Student: The target is a BON domain-containing protein from Planctomycetota, possibly just one domain of it: MIDMPLDDRVLTALERNPHIARRNLRFETSDGRVTLRGVVNTYYQKQMAQEALRHIDGVDEIANELEVCWG

The starting binder is a nanobody, numbered sequentially along its chain: EVQLVESGGGVVQPGGSLRLSCAASGFISSNDIMYWYRQAAGIERELIAAIRSDGTANYVDSVKGRFTISRDNSENTMYLQMNSLRAEDTGLYYCARRLSDPERGWFDVDLIWGQGTLVTVSS

Predicted structure:
């Protein structure tokens, strides 16, 4: 059983992931749904942000609204 | 501009105690969340404790019952009381603060970090 709230666990997973460009990355949690917003440079980074959350207990749905902007 | 400064680290024997402090400067909005993370050599930083502005505290299992997080909102200071220290508690301890916008409901992934304070538990 994990006593740390879902928000804090999602934050930590995203913050420490070396495959994610964290600049302009934001999230919201609601009832087991995590929504990702922001801008990344590649589809790989978009996928890695979503994959970082897949293993978190309590995450039932991921809405990946990250925009890919090659710049 | 907000800055975080940790203090209170040091060398202590197993079973000993230390109290860490994290002083925040600058303007701090309500509804912030403050954290303690630790990082042992060769390991990613791990979240160990969180505290909200209303005093609600959460801990990971490895420190529950031994560590107590607290905050003094009037002094913008957070504390970590560490008791019954073990060799595996050795590491660099960081305080961190989550920036959030309660009116928008979003959480930024970028945290504000302190520089860290070293805790060494050894005989």

Where do they meet?

Tutor: The site spans the target's helical residues D7, D8, L11 and E15, strand residues L25 to E28, T35 and R37, and loops around M4 and R22. All structures and binding effects here come from computation, not laboratory measurement.

Student: Binder Y35, in CDR1, hydrogen-bonds to target D8 and rests against D8 and L11. Does Y35F increase binding, decrease it or leave it unchanged?

Tutor: Predicted binding decreases. The mutant cannot be placed reliably on the target, so blaming the missing hydroxyl is only an inference.

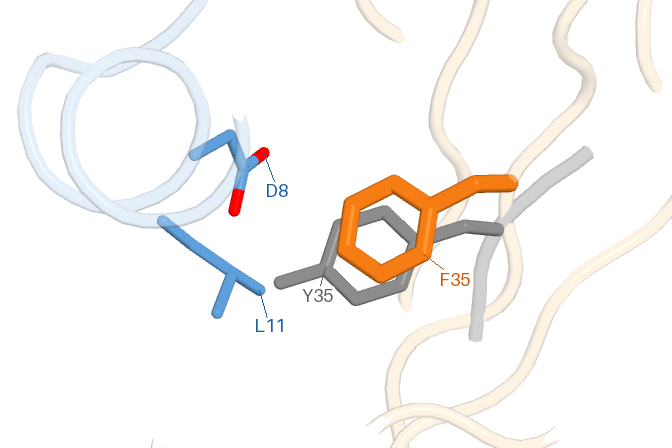
Y35F beside target D8 and L11, with the old side chain gray, the new one orange and target residues blue. The close-ups each come from a single predicted structure, whose polar contacts are dashed; the text follows the consensus of the predictions, so the two can differ.

Student: In CDR3, R104 has no stable contact, while W106 lies against target R26, F27, E28, T35 and R37. Is R104D+W106F better, worse or the same?

Tutor: It is predicted to be far better and becomes the incumbent, our best design so far. D104 forms salt bridges with target R26 and R37, and F106 covers the same patch as tryptophan. Charge complementarity plausibly helps, but neither mutation is isolated.

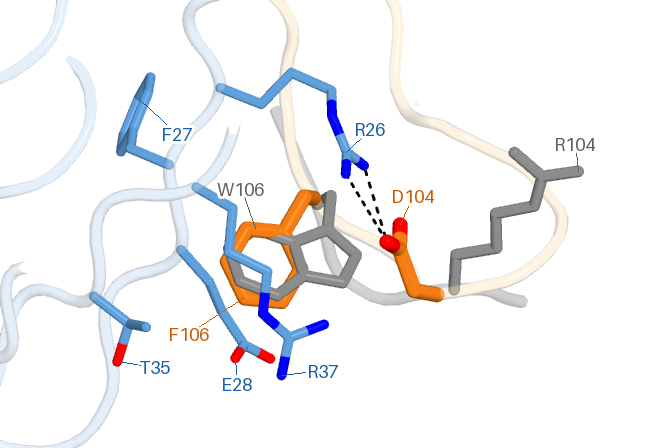
R104D+W106F with target R26, F27, E28, T35 and R37.

Student: N58, in CDR2, sits against target M4 and P5. Estimate whether N58P improves, impairs or maintains binding.

Tutor: It likely impairs it. Proline keeps those neighbors and adds target I2, but binder R98 loses contacts, including its hydrogen bond to target D7's backbone. Proline's rigidity may shift the fit.

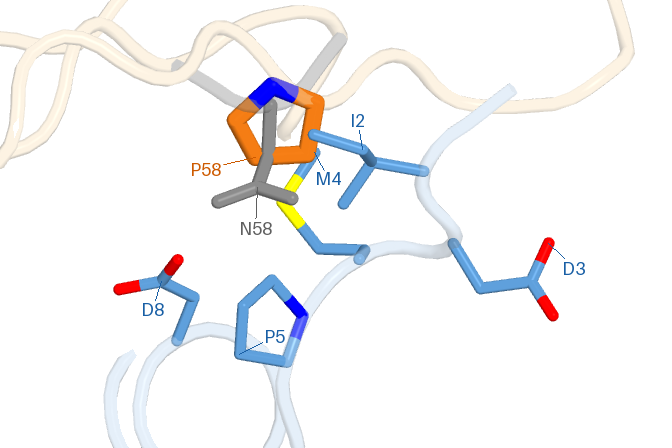
N58P with target I2, D3, M4, P5 and D8.

Student: Binder F106 covers the target's strands around F27. What would you expect from F106N?

Tutor: Expect much weaker binding. Asparagine touches target R26 and hydrogen-bonds to R37, but leaves F27, E28 and T35. A small polar group apparently cannot replace the ring's broad surface.

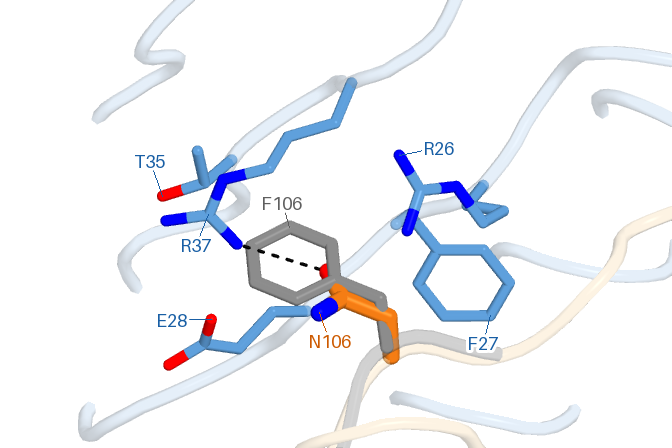
F106N with target R26, F27, E28, T35 and R37.

Student: D108, in CDR3, only grazes target L11, L25 and R26. Would you keep D108E or drop it?

Tutor: Keep it; predicted binding improves, making this the incumbent. Glutamate settles against target R26, probably because its extra methylene gives it the reach.

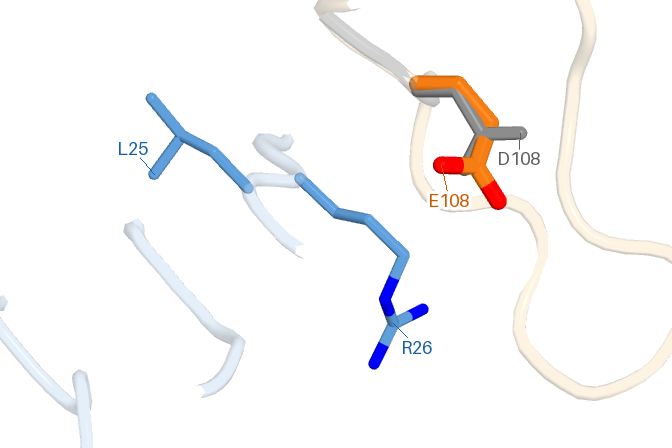
D108E with target L25 and R26.

Student: Binder D104 pairs with target R26 and R37, beside F106 on the strands. How would you classify the effect of D104R+F106I?

Tutor: As a large predicted decrease. R104 finds no steady partner, I106 retains only target R26 and E28, and binder D101 loses its salt bridge to target R26. Charge repulsion and reduced coverage may both contribute.

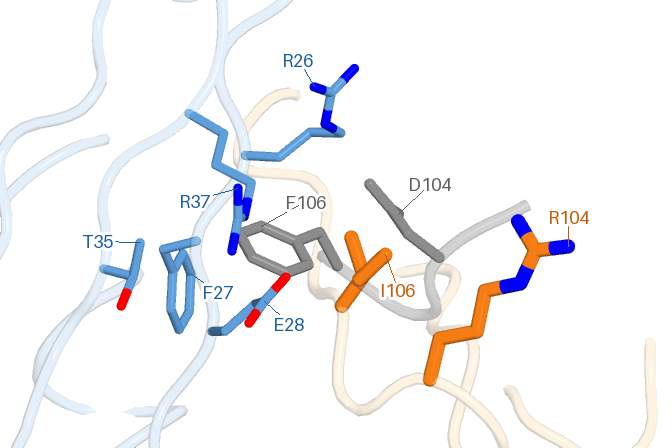
D104R+F106I with target R26, F27, E28, T35 and R37.

Student: R52, in CDR2, forms salt bridges with target D7 and D8. Is R52K better than the incumbent, worse or the same?

Tutor: Worse, by prediction. Lysine keeps the charge yet holds no lasting contact, suggesting that these aspartates favor arginine's longer reach and forked tip.

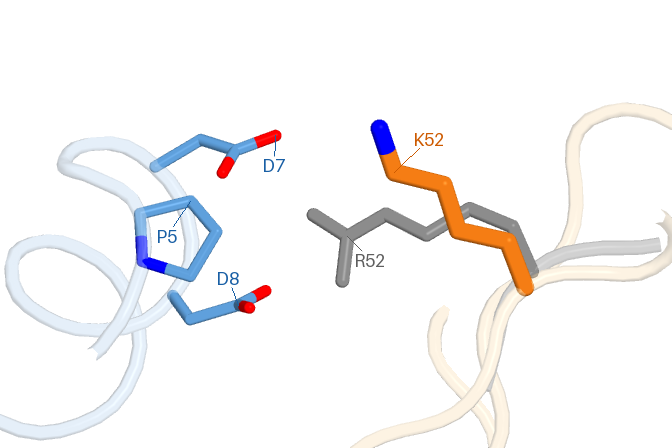
R52K with target P5, D7 and D8.

Student: Binder F106 covers the strands, and L111, also in CDR3, touches target L11 and E15. What is your estimate for F106N+L111I?

Tutor: It likely impairs binding severely. N106 has no stable contact, and I111 keeps only target E15. F106N alone is already costly on the previous incumbent, so L111I's share is unclear.

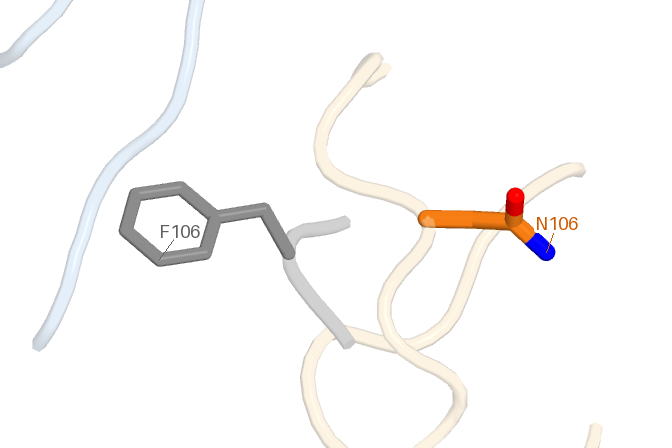
F106N with the old binder laid onto the new pose and no target residue close enough to draw.

Student: Binder Y35 still hydrogen-bonds to target D8. What would you expect from Y35F on the present incumbent?

Tutor: Expect much weaker binding. The ring still meets target D8 and L11, but the hydrogen bond is gone, which points to the hydroxyl as important.

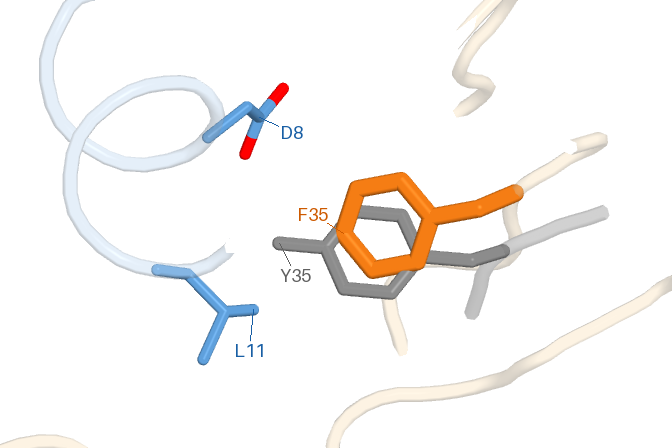
Y35F with target D8 and L11.

Student: Binder R52 bridges target D7 and D8. Would you keep R52N or drop it?

Tutor: Drop it; modelled binding suffers. Asparagine makes no steady contact, presumably because it is short and uncharged. As with lysine, the salt bridges disappear.

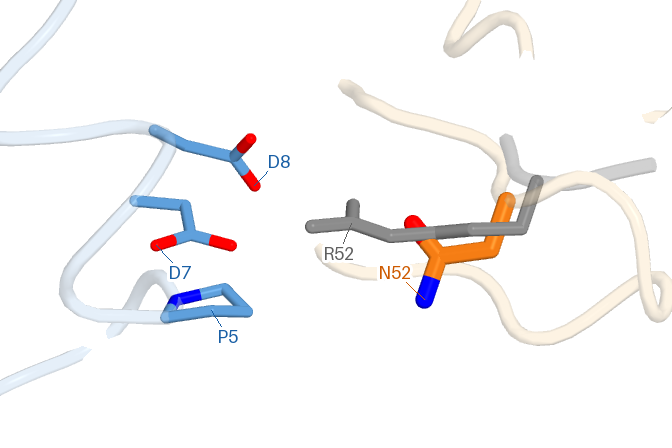
R52N with target P5, D7 and D8.

Student: L99, in CDR3, has no consistent target contact. Does L99P increase binding, decrease it or leave it unchanged?

Tutor: Computed binding decreases sharply. Proline has no steady contact either, yet binder R98 loosens its hold on target D7, and binder D101 loses its bridge to target R26. Constraining the backbone may distort CDR3.

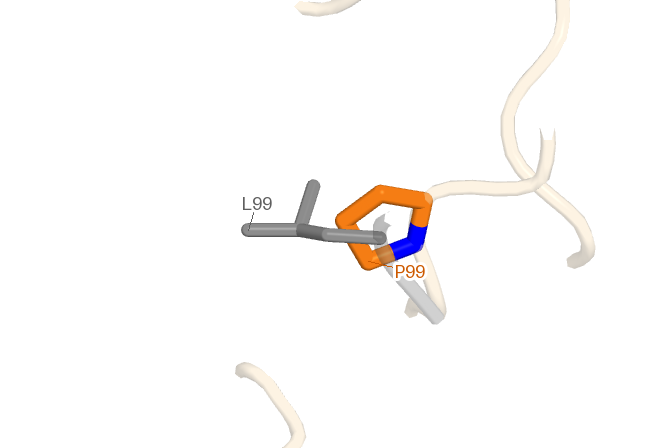
L99P, with no target residue close enough to draw.

Student: D110, in CDR3, leans on target R22 and forms a salt bridge with it. Is D110N better, worse or the same?

Tutor: It is predicted to be worse. Asparagine merely brushes target L11, E15 and R22. Its shape resembles aspartate's, so the lost charge pairing is the likely cause.

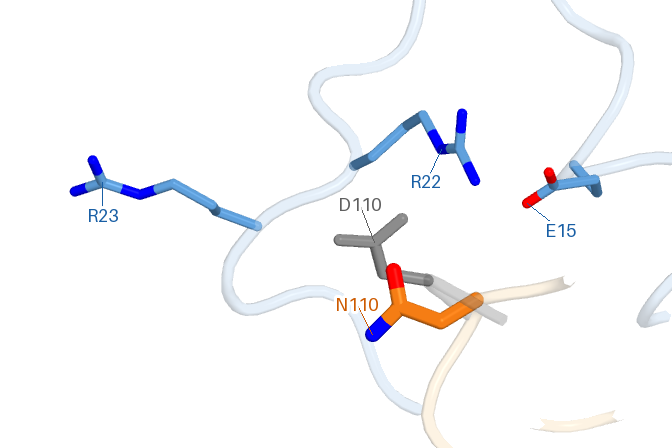
D110N with target E15, R22 and R23.

Student: Binder D104 pairs with target R26 and R37, which F106 also touches. Estimate the effect of D104V+F106W.

Tutor: It likely impairs binding greatly. Tryptophan covers the same patch, while valine loses the salt bridges. That casts suspicion on D104V, although the mutations are not separated.

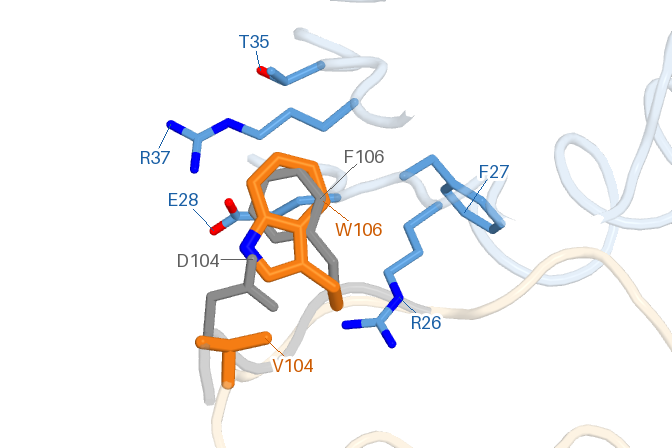
D104V+F106W with target R26, F27, E28, T35 and R37.

Student: R98, in CDR3, forms salt bridges with target D7 and D8, hydrogen-bonds to D7's backbone and touches L11. What would you expect from R98M?

Tutor: Expect stronger binding, probably; this mutant becomes the incumbent. Methionine gives up those polar bonds and nestles against target L11 and F27, a hydrophobic patch that may suit it better. Elsewhere, binder F107 gains contact with target D7, and binder D110 loses its salt bridge.

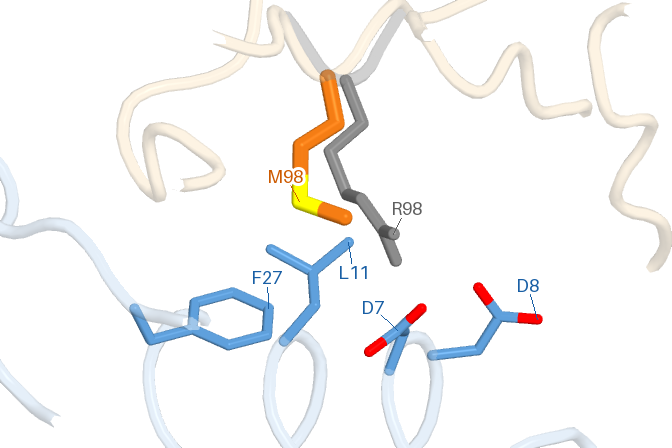
R98M with target D7, D8, L11 and F27.

Student: Binder D110 now simply rests against target R22. Keep D110S or drop it?

Tutor: Either way; predicted binding hardly shifts, so the incumbent stays. Serine only skims target R22 and R23. Unlike D110N earlier, it has no salt bridge to break, which may explain the tolerance.

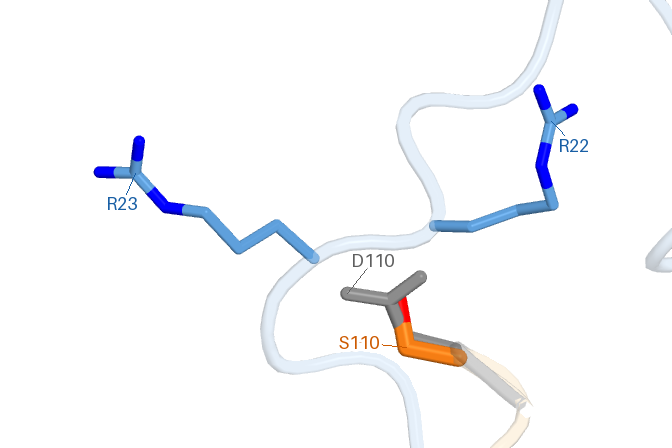
D110S with target R22 and R23.

Student: Binder N58 still touches target M4 and P5. How would you classify N58F?

Tutor: Predicted binding decreases. Phenylalanine keeps those neighbors and adds target D3, so the contacts do not explain the loss.

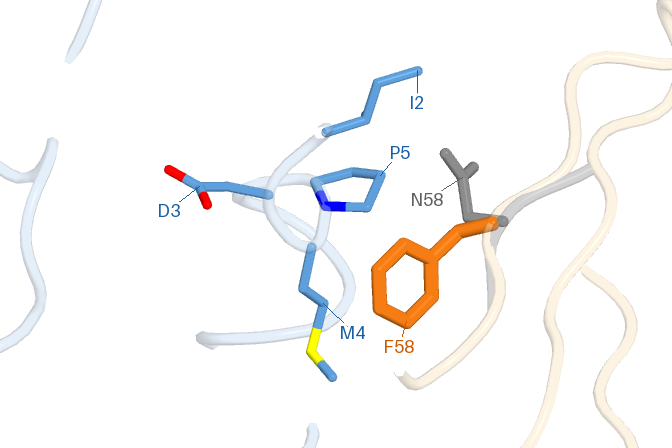
N58F with target I2, D3, M4 and P5.

Student: With binder N58 against target M4 and P5, and binder D104 bridging target R26 and R37, is N58Y+D104W better, worse or the same?

Tutor: Far worse, as modelled. Tyrosine retains only target P5, tryptophan scarcely reaches target E28, and the salt bridges from binder positions 101 and 104 vanish. Losing them probably matters, but N58Y may contribute.

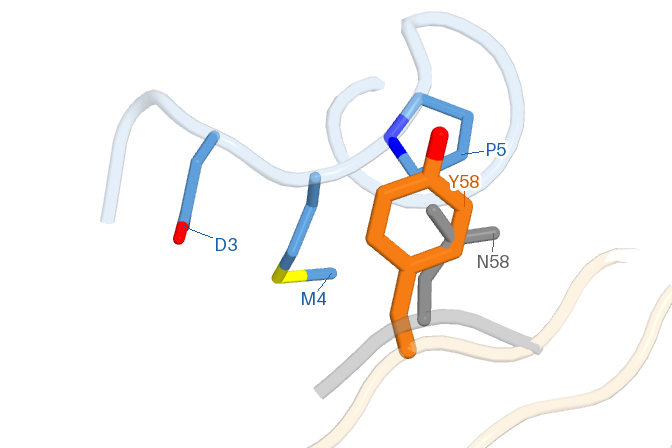
N58Y with target D3, M4 and P5.

Student: Which design is best overall?

Tutor: The one carrying R98M+R104D+W106F+D108E, predicted to bind far better than the start, with a confidently modelled interface: EVQLVESGGGVVQPGGSLRLSCAASGFISSNDIMYWYRQAAGIERELIAAIRSDGTANYVDSVKGRFTISRDNSENTMYLQMNSLRAEDTGLYYCARMLSDPEDGFFEVDLIWGQGTLVTVSS

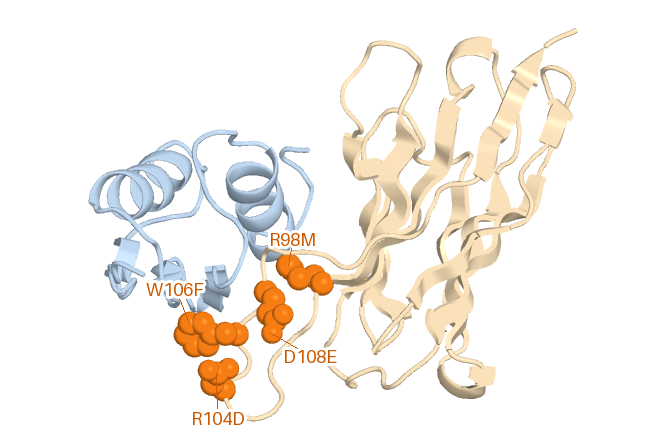
The final complex, with the target pale blue, the binder pale orange and side chains that differ from the start as orange spheres.

Student: What does this target want from a binder?

Tutor: The predictions favor acidic CDR3 residues facing target R26 and R37, supplied by binder D101, D104 and E108, with an aromatic ring at 106 covering the strands. Binder F107 and V109 make backbone hydrogen bonds to target F27 and L25, though no mutant tests them.

At the target's helix, they favor tyrosine at binder position 35 for target D8, arginine at 52 for target D7 and D8, and hydrophobic methionine at 98 between target L11 and F27. Charge at binder position 110 seems to matter only while it pairs with target R22.

In the binder, they disfavor proline at 58 or 99, phenylalanine at 35 or 58, lysine or asparagine at 52, and a small polar residue at 106. Every mutant that gives up D104 also fares much worse, though always alongside another mutation.